# Minibinder design against a bacterial [ribosomal protein bS18]-alanine N-acetyltransferase

Target sequence: MIFRQALASDFSSIYQIEQEAFPSNPWPKIQIEEAMVQSKINACYVLEKGNEILGYLMSYHILNENEIVNFAIKKSKQMCGLGSIMLDYYLDKIDSDSSVFLEVKRTNYPAIKLYLGYGFEEIGIREKYYSNGEDAIVMKKIKRESNVLV

Starting binder: MARTKRFLPRLFKDDDDPEAQKANSVLQKLADGKVEEITIEELRFYIAYAKKNKYSYRIIEIAEKVLKEKLEKQ

Modelled complex:
């Protein structure tokens, strides 16, 4: 498996995953296209295996703060540990002592459990945030320098 | 998994909109760490623009933090 920057040719695969992962209110094509443009601020990564896109992670970086703005796994590949694999690769790419934020559906217990296992903490709730009236949990992690015992 | 419902800043929509160009100039200075080059009035403009365009709360809060720090140093 390869974790790499997205290419323009990945758009159709990313959009298909977006529609499957967020069927009630997927991002418009234009918003996905904007998030896929690499810059000092924007990053879009894909997990690829054998010419298949298995998932994507889109992020924003300003100063010492990062936001995961869109993170999805291909529906048929969910619950296979791919979320952990992608998050490991992403967290290795960001600066030490930077913070990472995300918003996740309050009812997405598998994702919340994943983020808690990576040291994210719940810091707030956005009530009735999504179109179907569901709340979002705001989660934050501070990446520490590697000064662990081992 | 995770997804914001808010909008991303529109960096590559650099058409003839003077307000968008002004907002993008502020965002670029933030991204470059050139906080000292951003005036208090530019930050007030950016925060209002970002709220009007429903940008992610994280980006608005970053700009508000920078504004607060500058006001404390006046």
């Amino acid at each position: 498996m390869i974790f790499r920057q997205a290419l323009a040719s990945d758009f159709s695969s990313i959009y298909q995953i977006e529609q499957e992962a967020f069927p009630s209110n997927p991002w418009p094509k234009i918003q996905i296209e904007e998030a896929m443009v690499q810059s000092k601020i924007n990053a879009c990564y894909v997990l690829e295996k054998g010419n298949e896109i298995l998932g994507y992670l889109m992020s924003y970086h300003i100063l010492n703060e990062n936001e995961i703005v869109n993170f999805a796994i291909k529906k048929s590949k969910q619950m296979c540990g791919l979320g952990s694999i992608m998050l490991d690769y992403y967290l290795d790419k960001i600066d030490s002592d930077s913070s990472v934020f995300l918003e996740v559906k309050r009812t997405n217990y598998p994702a919340i459990k994943l983020y808690l296992g990576y040291g994210f903490e719940e810091i707030g709730i956005r009530e009735k945030y999504y179109s179907n009236g569901e709340d979002a949990i705001v989660m934050k992690k501070i990446k520490r320098e590697s000064n662990v015992l081992v | 998994m995770a997804r914001t419902k808010r909008f991303l800043p529109r960096l590559f929509k650099d058409d003839d909109d003077p307000e968008a160009q002004k907002a993008n100039s502020v965002l670029q200075k933030l991204a470059d760490g050139k906080v000292e080059e951003i005036t208090i009035e530019e930050l007030r403009f950016y925060i209002a623009y970002a709220k009007k365009n429903k940008y992610s709360y994280r980006i608005i809060e970053i700009a508000e933090k920078v504004l607060k720090e500058k006001l404390e140093k006046q």

All structures and outcomes described here come from computation, and no affinity was measured.

## The first helix and the N-terminal segment

D32→Y, in the binder's first helix, left predicted binding essentially unchanged. The aspartate had formed a salt bridge with target K40, whereas tyrosine simply rested against that lysine. The charge pair therefore appeared replaceable. The starting binder remained the parent, the best design so far.

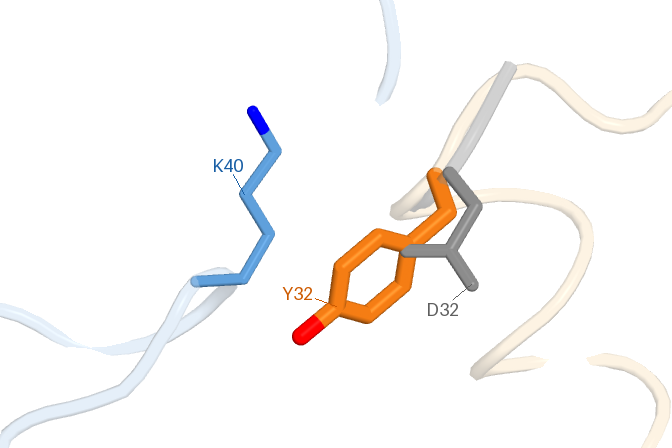
D32→Y beside target K40, with the old side chain in gray, the new one in orange and target residues in blue. In every panel, a dashed line is a polar contact in that particular model; the text follows the consensus of the predictions, so the two can differ.

L30→E, in the same helix, was predicted to bind far worse and was dropped. The leucine had only grazed target I62 and L63, and with glutamate the binder could not be placed reliably. A charge may have been costly beside these hydrophobic residues, or may have disturbed the binder's own core.

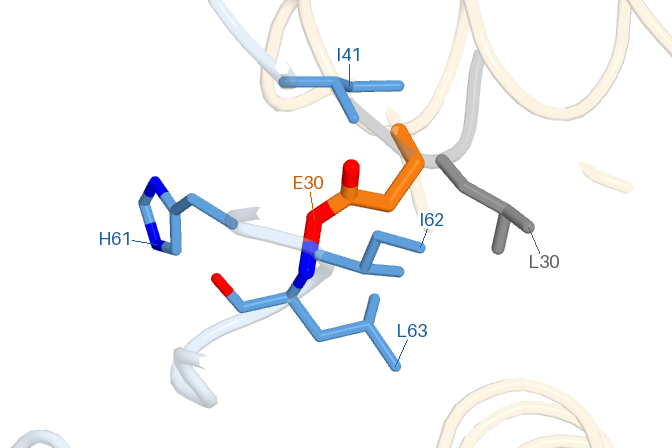
L30→E with target I41, H61, I62 and L63.

M1→W + P9→M + R58→N had a strongly negative predicted effect and was discarded. At the start of the binder's N-terminal strand, tryptophan reached target Q78 and L114 but lost methionine's backbone hydrogen bond to F71. In the following loop, M9 made no lasting contact, where proline had lain against target Y60 and hydrogen-bonded to it. In the third helix, N58 lacked arginine's salt bridge to target E65. Any of these losses could have contributed.

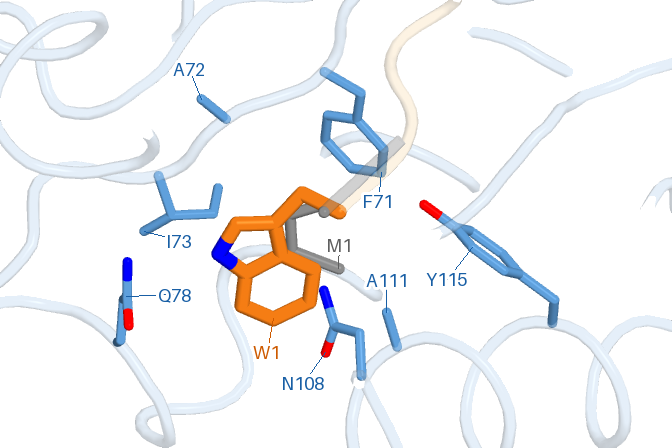
M1→W with target F71, A72, I73, Q78, N108, A111 and Y115.

R10→M, in the binder's N-terminal loop, was predicted to strengthen binding and became the parent. Both side chains leaned on target E34, and the arginine had formed no salt bridge there. An uncharged, flexible chain evidently sufficed, although the unchanged contacts did not explain the gain.

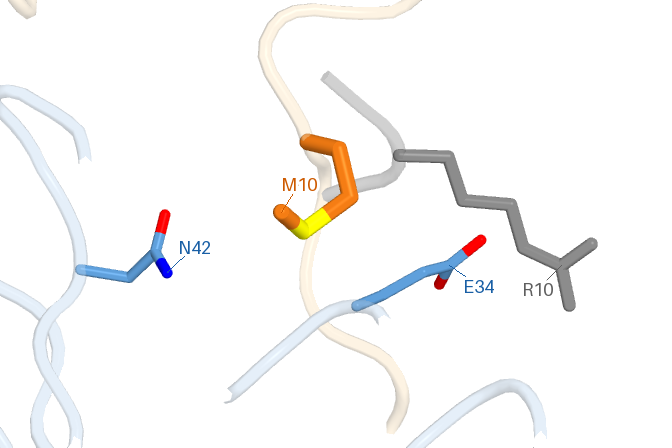
R10→M with target E34 and N42.

## The two helices and the target's central strands

R58→L, in the binder's third helix, was expected to hurt binding badly and was not kept. Leucine stayed against target E67 and F101, touched E65 and N66, and added a backbone hydrogen bond to E67, but the salt bridge to E65 was gone. Farther away, binder T4 lost its hydrogen bonds to target E103 and Y129. The acidic surface around E65 and E67 probably suited a positive side chain better.

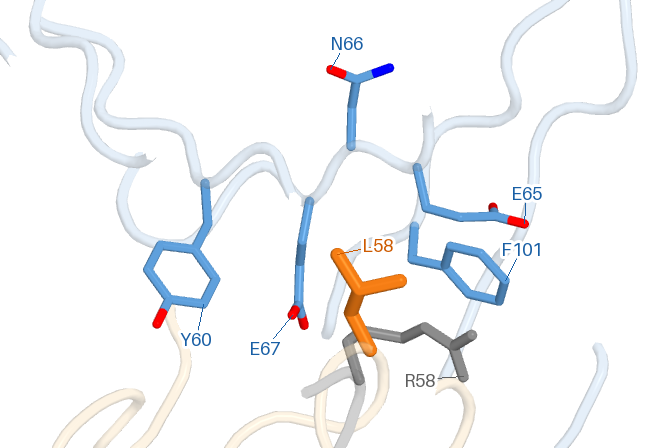
R58→L with target Y60, E65, N66, E67 and F101.

The predicted effect of the neighboring Y57→D was also strongly negative, so the parent stood. Tyrosine had lain against target R126. Aspartate kept that contact and even added a salt bridge, while binder P9 lost its hydrogen bond to target Y60. The broad aromatic ring may have offered more than an exposed charge pair, which has to compete with water.

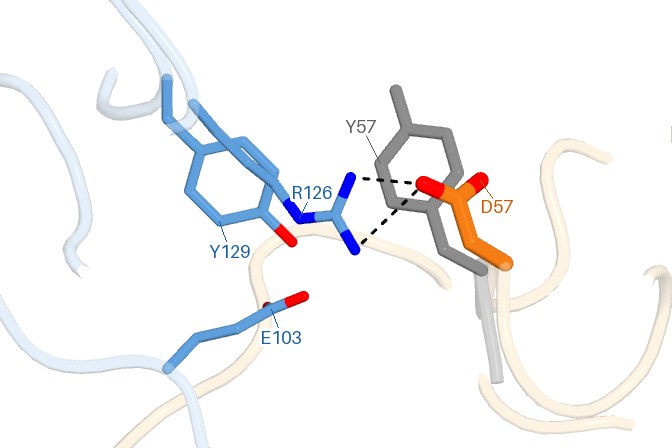
Y57→D with target E103, R126 and Y129.

S56→T, in the loop just before the binder's third helix, was expected to help and was carried forward alongside M10. Serine had hydrogen-bonded to target E67. Threonine preserved that bond, added one to Y60 and fitted against both residues, plausibly because it supplied a methyl group without giving up the hydroxyl. Nearby, the backbone of binder I59 gained a hydrogen bond to target Y60, and that of binder P9 switched from Y60 to N42.

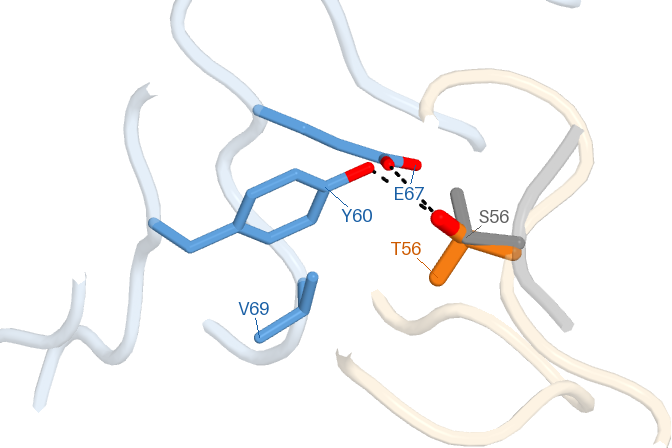
S56→T with target Y60, E67 and V69.

A31→I, in the binder's first helix, was predicted to weaken binding sharply and was rejected. Alanine had only brushed target K40, I41 and I62, while isoleucine pressed against K40 and I41. However, binder L27 lost contact with target I41, and binder T56 no longer nestled against Y60. The branched side chain may have pushed the helix out of its seat.

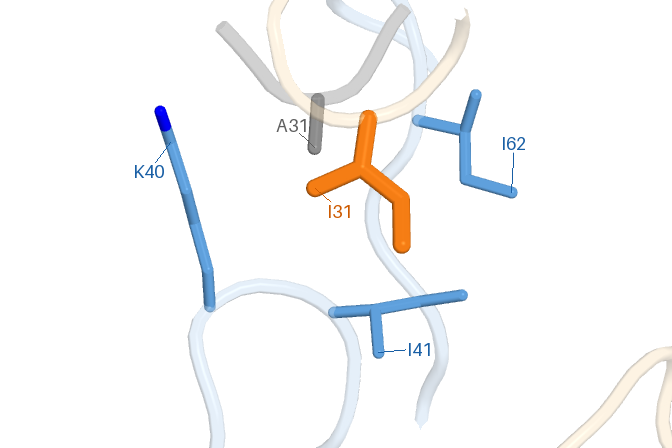
A31→I with target K40, I41 and I62.

R58→L, now on the parent carrying T56, was again predicted to bind worse, though by less, and was again dropped. Leucine touched a wider patch that included target Y60, but still could not replace the salt bridge to E65. Binder T4 and K5 also lost backbone hydrogen bonds to target W27 and Y129, respectively. Seeing a penalty in both backgrounds supported a role for the positive charge.

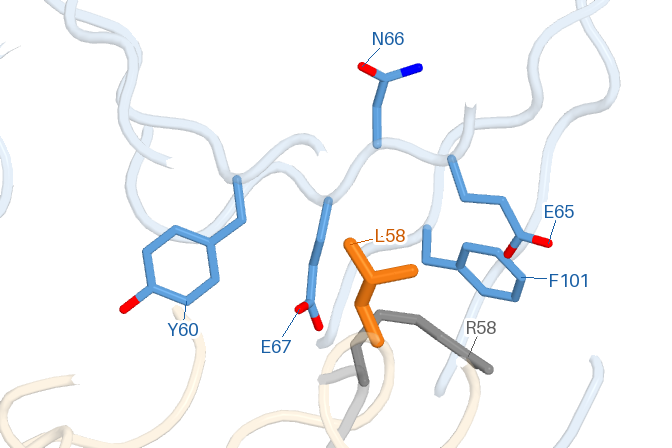
R58→L in the T56 background, with target Y60, E65, N66, E67 and F101.

## The N-terminal strand and the surfaces around target I41 and R126

R3→K, in the binder's N-terminal strand, had a neutral predicted effect, and R3 was retained. Lysine reproduced the salt bridge to target E18, the contacts with F22, W27 and N70, and the hydrogen bonds to N25, E103 and Y130. Either long, positive side chain seemed to fit. Binder P9 lost its hydrogen bond to target N42 at no evident cost.

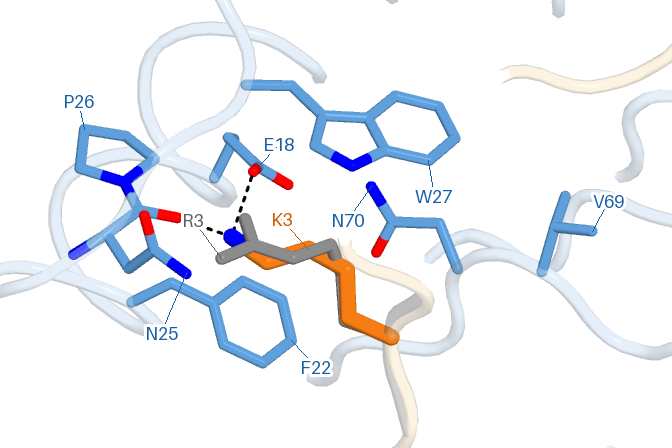
R3→K with target E18, F22, N25, P26, W27, V69 and N70.

With R3→H, predicted binding again stayed about the same, as did the parent. Histidine replaced the salt bridge to target E18 with a hydrogen bond, remained against F22 and W27, and preserved the backbone bonds to E103 and Y130. This suggested that a full charge was unnecessary, provided the side chain gave E18 a polar partner and covered the aromatic rings.

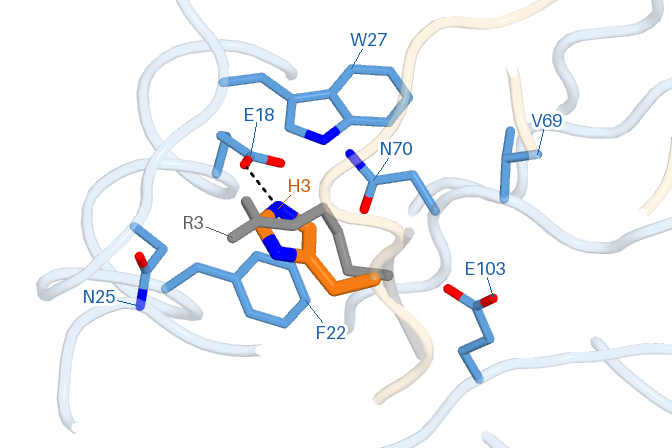
R3→H with target E18, F22, N25, W27, V69, N70 and E103.

L11→W, in the binder's N-terminal loop, was expected to hurt and was set aside. Like leucine, tryptophan sat against target I41, and its backbone gained a hydrogen bond to E34. Yet binder T56 and I59 both lost their hydrogen bonds to target Y60. Accommodating the large ring may have shifted the binder away from those contacts.

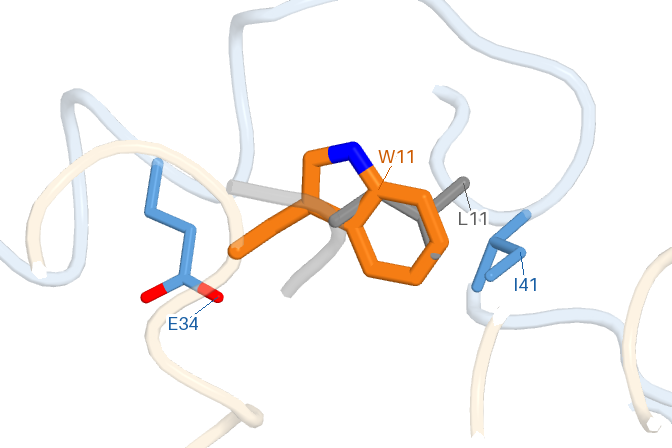
L11→W with target E34 and I41, the old binder overlaid on the new pose.

E61→K, in the binder's third helix, made no appreciable difference to predicted binding and was not adopted. Glutamate had made only marginal contact with target R126, and lysine found no consistent partner. Tolerance of a charge reversal suggested that this position contributed little.

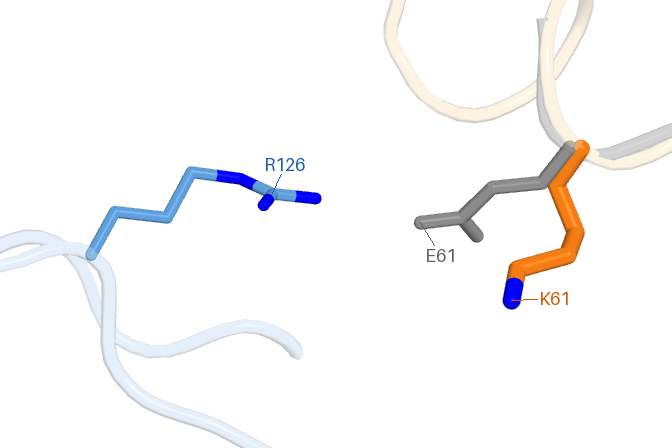
E61→K with target R126.

L11→Y was predicted to bind much worse, leaving L11 in place. Tyrosine scarcely reached target I41, which leucine had contacted well. Binder M10 also came away from target E34, and binder T56 lost its hydrogen bond to Y60. Together with the tryptophan design, this suggested that a compact aliphatic side chain fitted here better than an aromatic one.

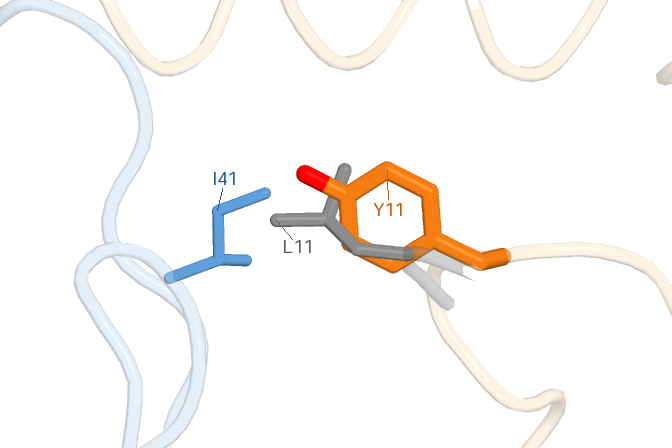
L11→Y with target I41, the old binder overlaid on the new pose.

For L27→F, in the binder's first helix, the predicted effect was negative, and the mutation was dropped. Phenylalanine kept leucine's contact with target I41 and extended to target I62. Meanwhile, binder L11 lost I41 and binder F7 lost target Q31. As at positions 11 and 31, extra bulk near I41 seemed to displace neighboring contacts.

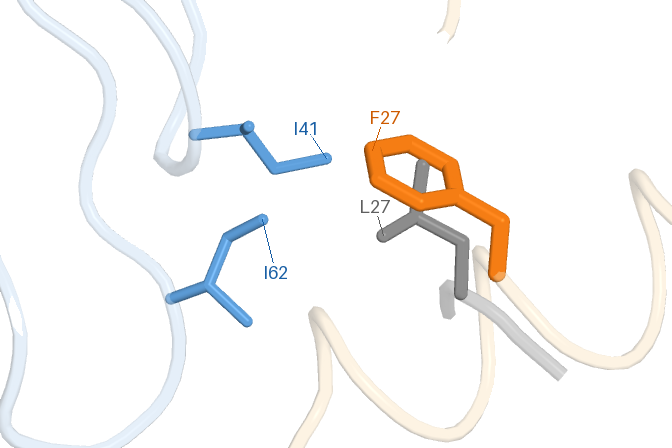
L27→F with target I41 and I62.

## The N-terminal residues along target V69 to I73

A2→H + R3→V + K5→N was expected to hurt considerably and was rejected. Binder A2 had paired its backbone with target F71 and touched L102. Histidine instead turned toward E18, F22 and W27, the site that R3 had occupied. Valine touched only target N70, without arginine's salt bridge or backbone bonds to E103 and Y130. N5 stayed on target Y129 and added a hydrogen bond to N25. The strand appeared to have slipped out of register, though no single mutation could be blamed.

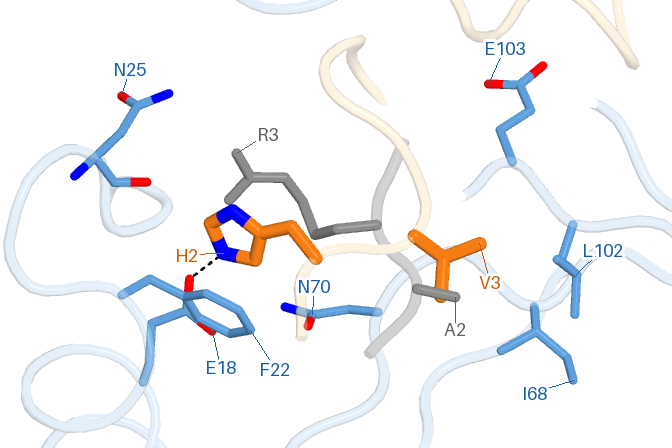
A2→H and R3→V with target E18, F22, N25, I68, N70, L102 and E103.

T4→S + K5→E + L8→M, all in the binder's N-terminal loop, was predicted to strengthen binding and became the new parent. Serine kept threonine's hydrogen bonds to target W27, V69 and Y129 but gave up the one to E103. Glutamate held on to the backbone bond to target Y129, and traded lysine's bond to that residue's backbone for one to N25 and a contact with Y130. Methionine extended leucine's contacts with target A35 and V69 to N42 and Y60. The loop may have fitted more fully, but the credit could not be divided among the mutations.

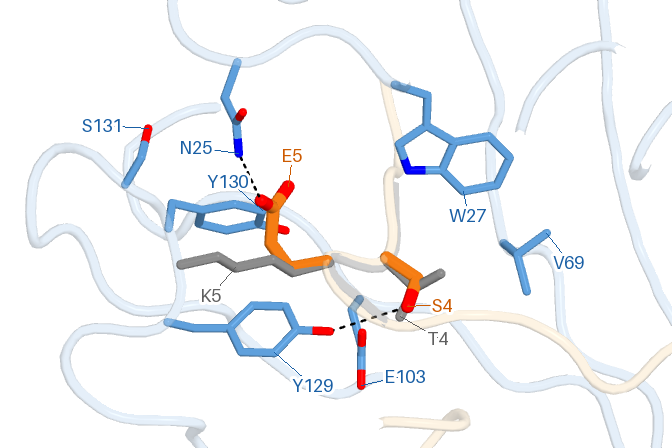
T4→S and K5→E with target N25, W27, V69, E103, Y129, Y130 and S131.

M1→Q + A2→L + F7→T had a large negative predicted effect and was not kept. Glutamine made polar contacts with target I73 and N108, but lost methionine's backbone bond to F71 and its fit against F71, I73, G83 and A111. Leucine retained alanine's bond to target F71 and spread over more of the surface, including I68 and Y115. T7 hardly met target Q31, where phenylalanine had rested. Binder R3 also lost its backbone bonds to target E103 and Y130. A disturbed strand was a plausible cause, but the individual effects were not separated.

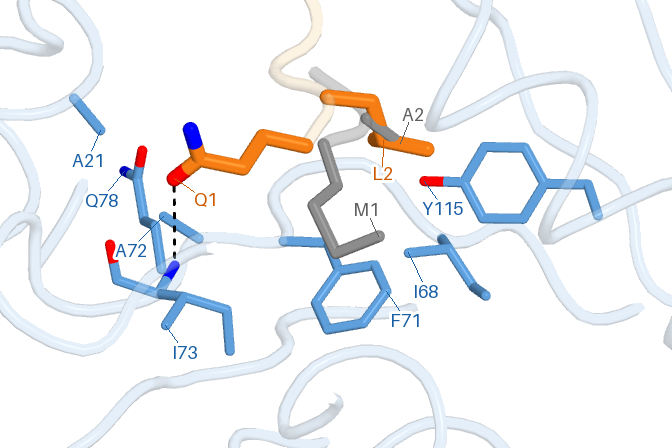
M1→Q and A2→L with target A21, I68, F71, A72, I73, Q78 and Y115.

## What the target favored

The best design carried T4→S + K5→E + L8→M + R10→M + S56→T. It was predicted to bind far better than the starting binder, with a confidently modelled interface.

Final binder: MARSERFMPMLFKDDDDPEAQKANSVLQKLADGKVEEITIEELRFYIAYAKKNKYTYRIIEIAEKVLKEKLEKQ

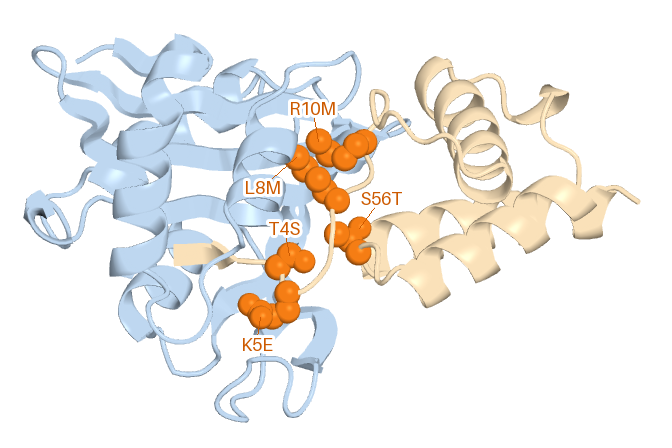
The final complex, with the target in pale blue, the binder in pale orange and the side chains that differ from the start as orange spheres.

The predictions favored an extended binder N-terminus with backbone bonds to target V69, F71 and E103. Binder M1 and A2 were retained, although their replacements were tested only in combinations. Position 3 accepted arginine, lysine or histidine, each a polar partner for target E18 that also covered F22 and W27. In the loop, the favored set was a small hydroxyl residue at 4, glutamate at 5 near target N25 and Y130, and methionine at 8 against A35, N42, Y60 and V69. Methionine was also preferred to arginine at 10.

Along the target's central strands, the predictions favored threonine at binder position 56 to engage Y60 and E67, tyrosine at 57 against R126, and a positive side chain at 58 for E65. Around target I41 and I62, they favored modest hydrophobic residues: leucine at binder positions 11, 27 and 30, and alanine at 31. Positions 32 and 61 tolerated the changes tried.

The changes to avoid, by these predictions, were added bulk around target I41, an acidic residue at binder position 30 or 57, loss of the charge at 58, and combinations that disrupted the strand's backbone bonds. A new salt bridge or a wider local contact did not by itself improve predicted binding.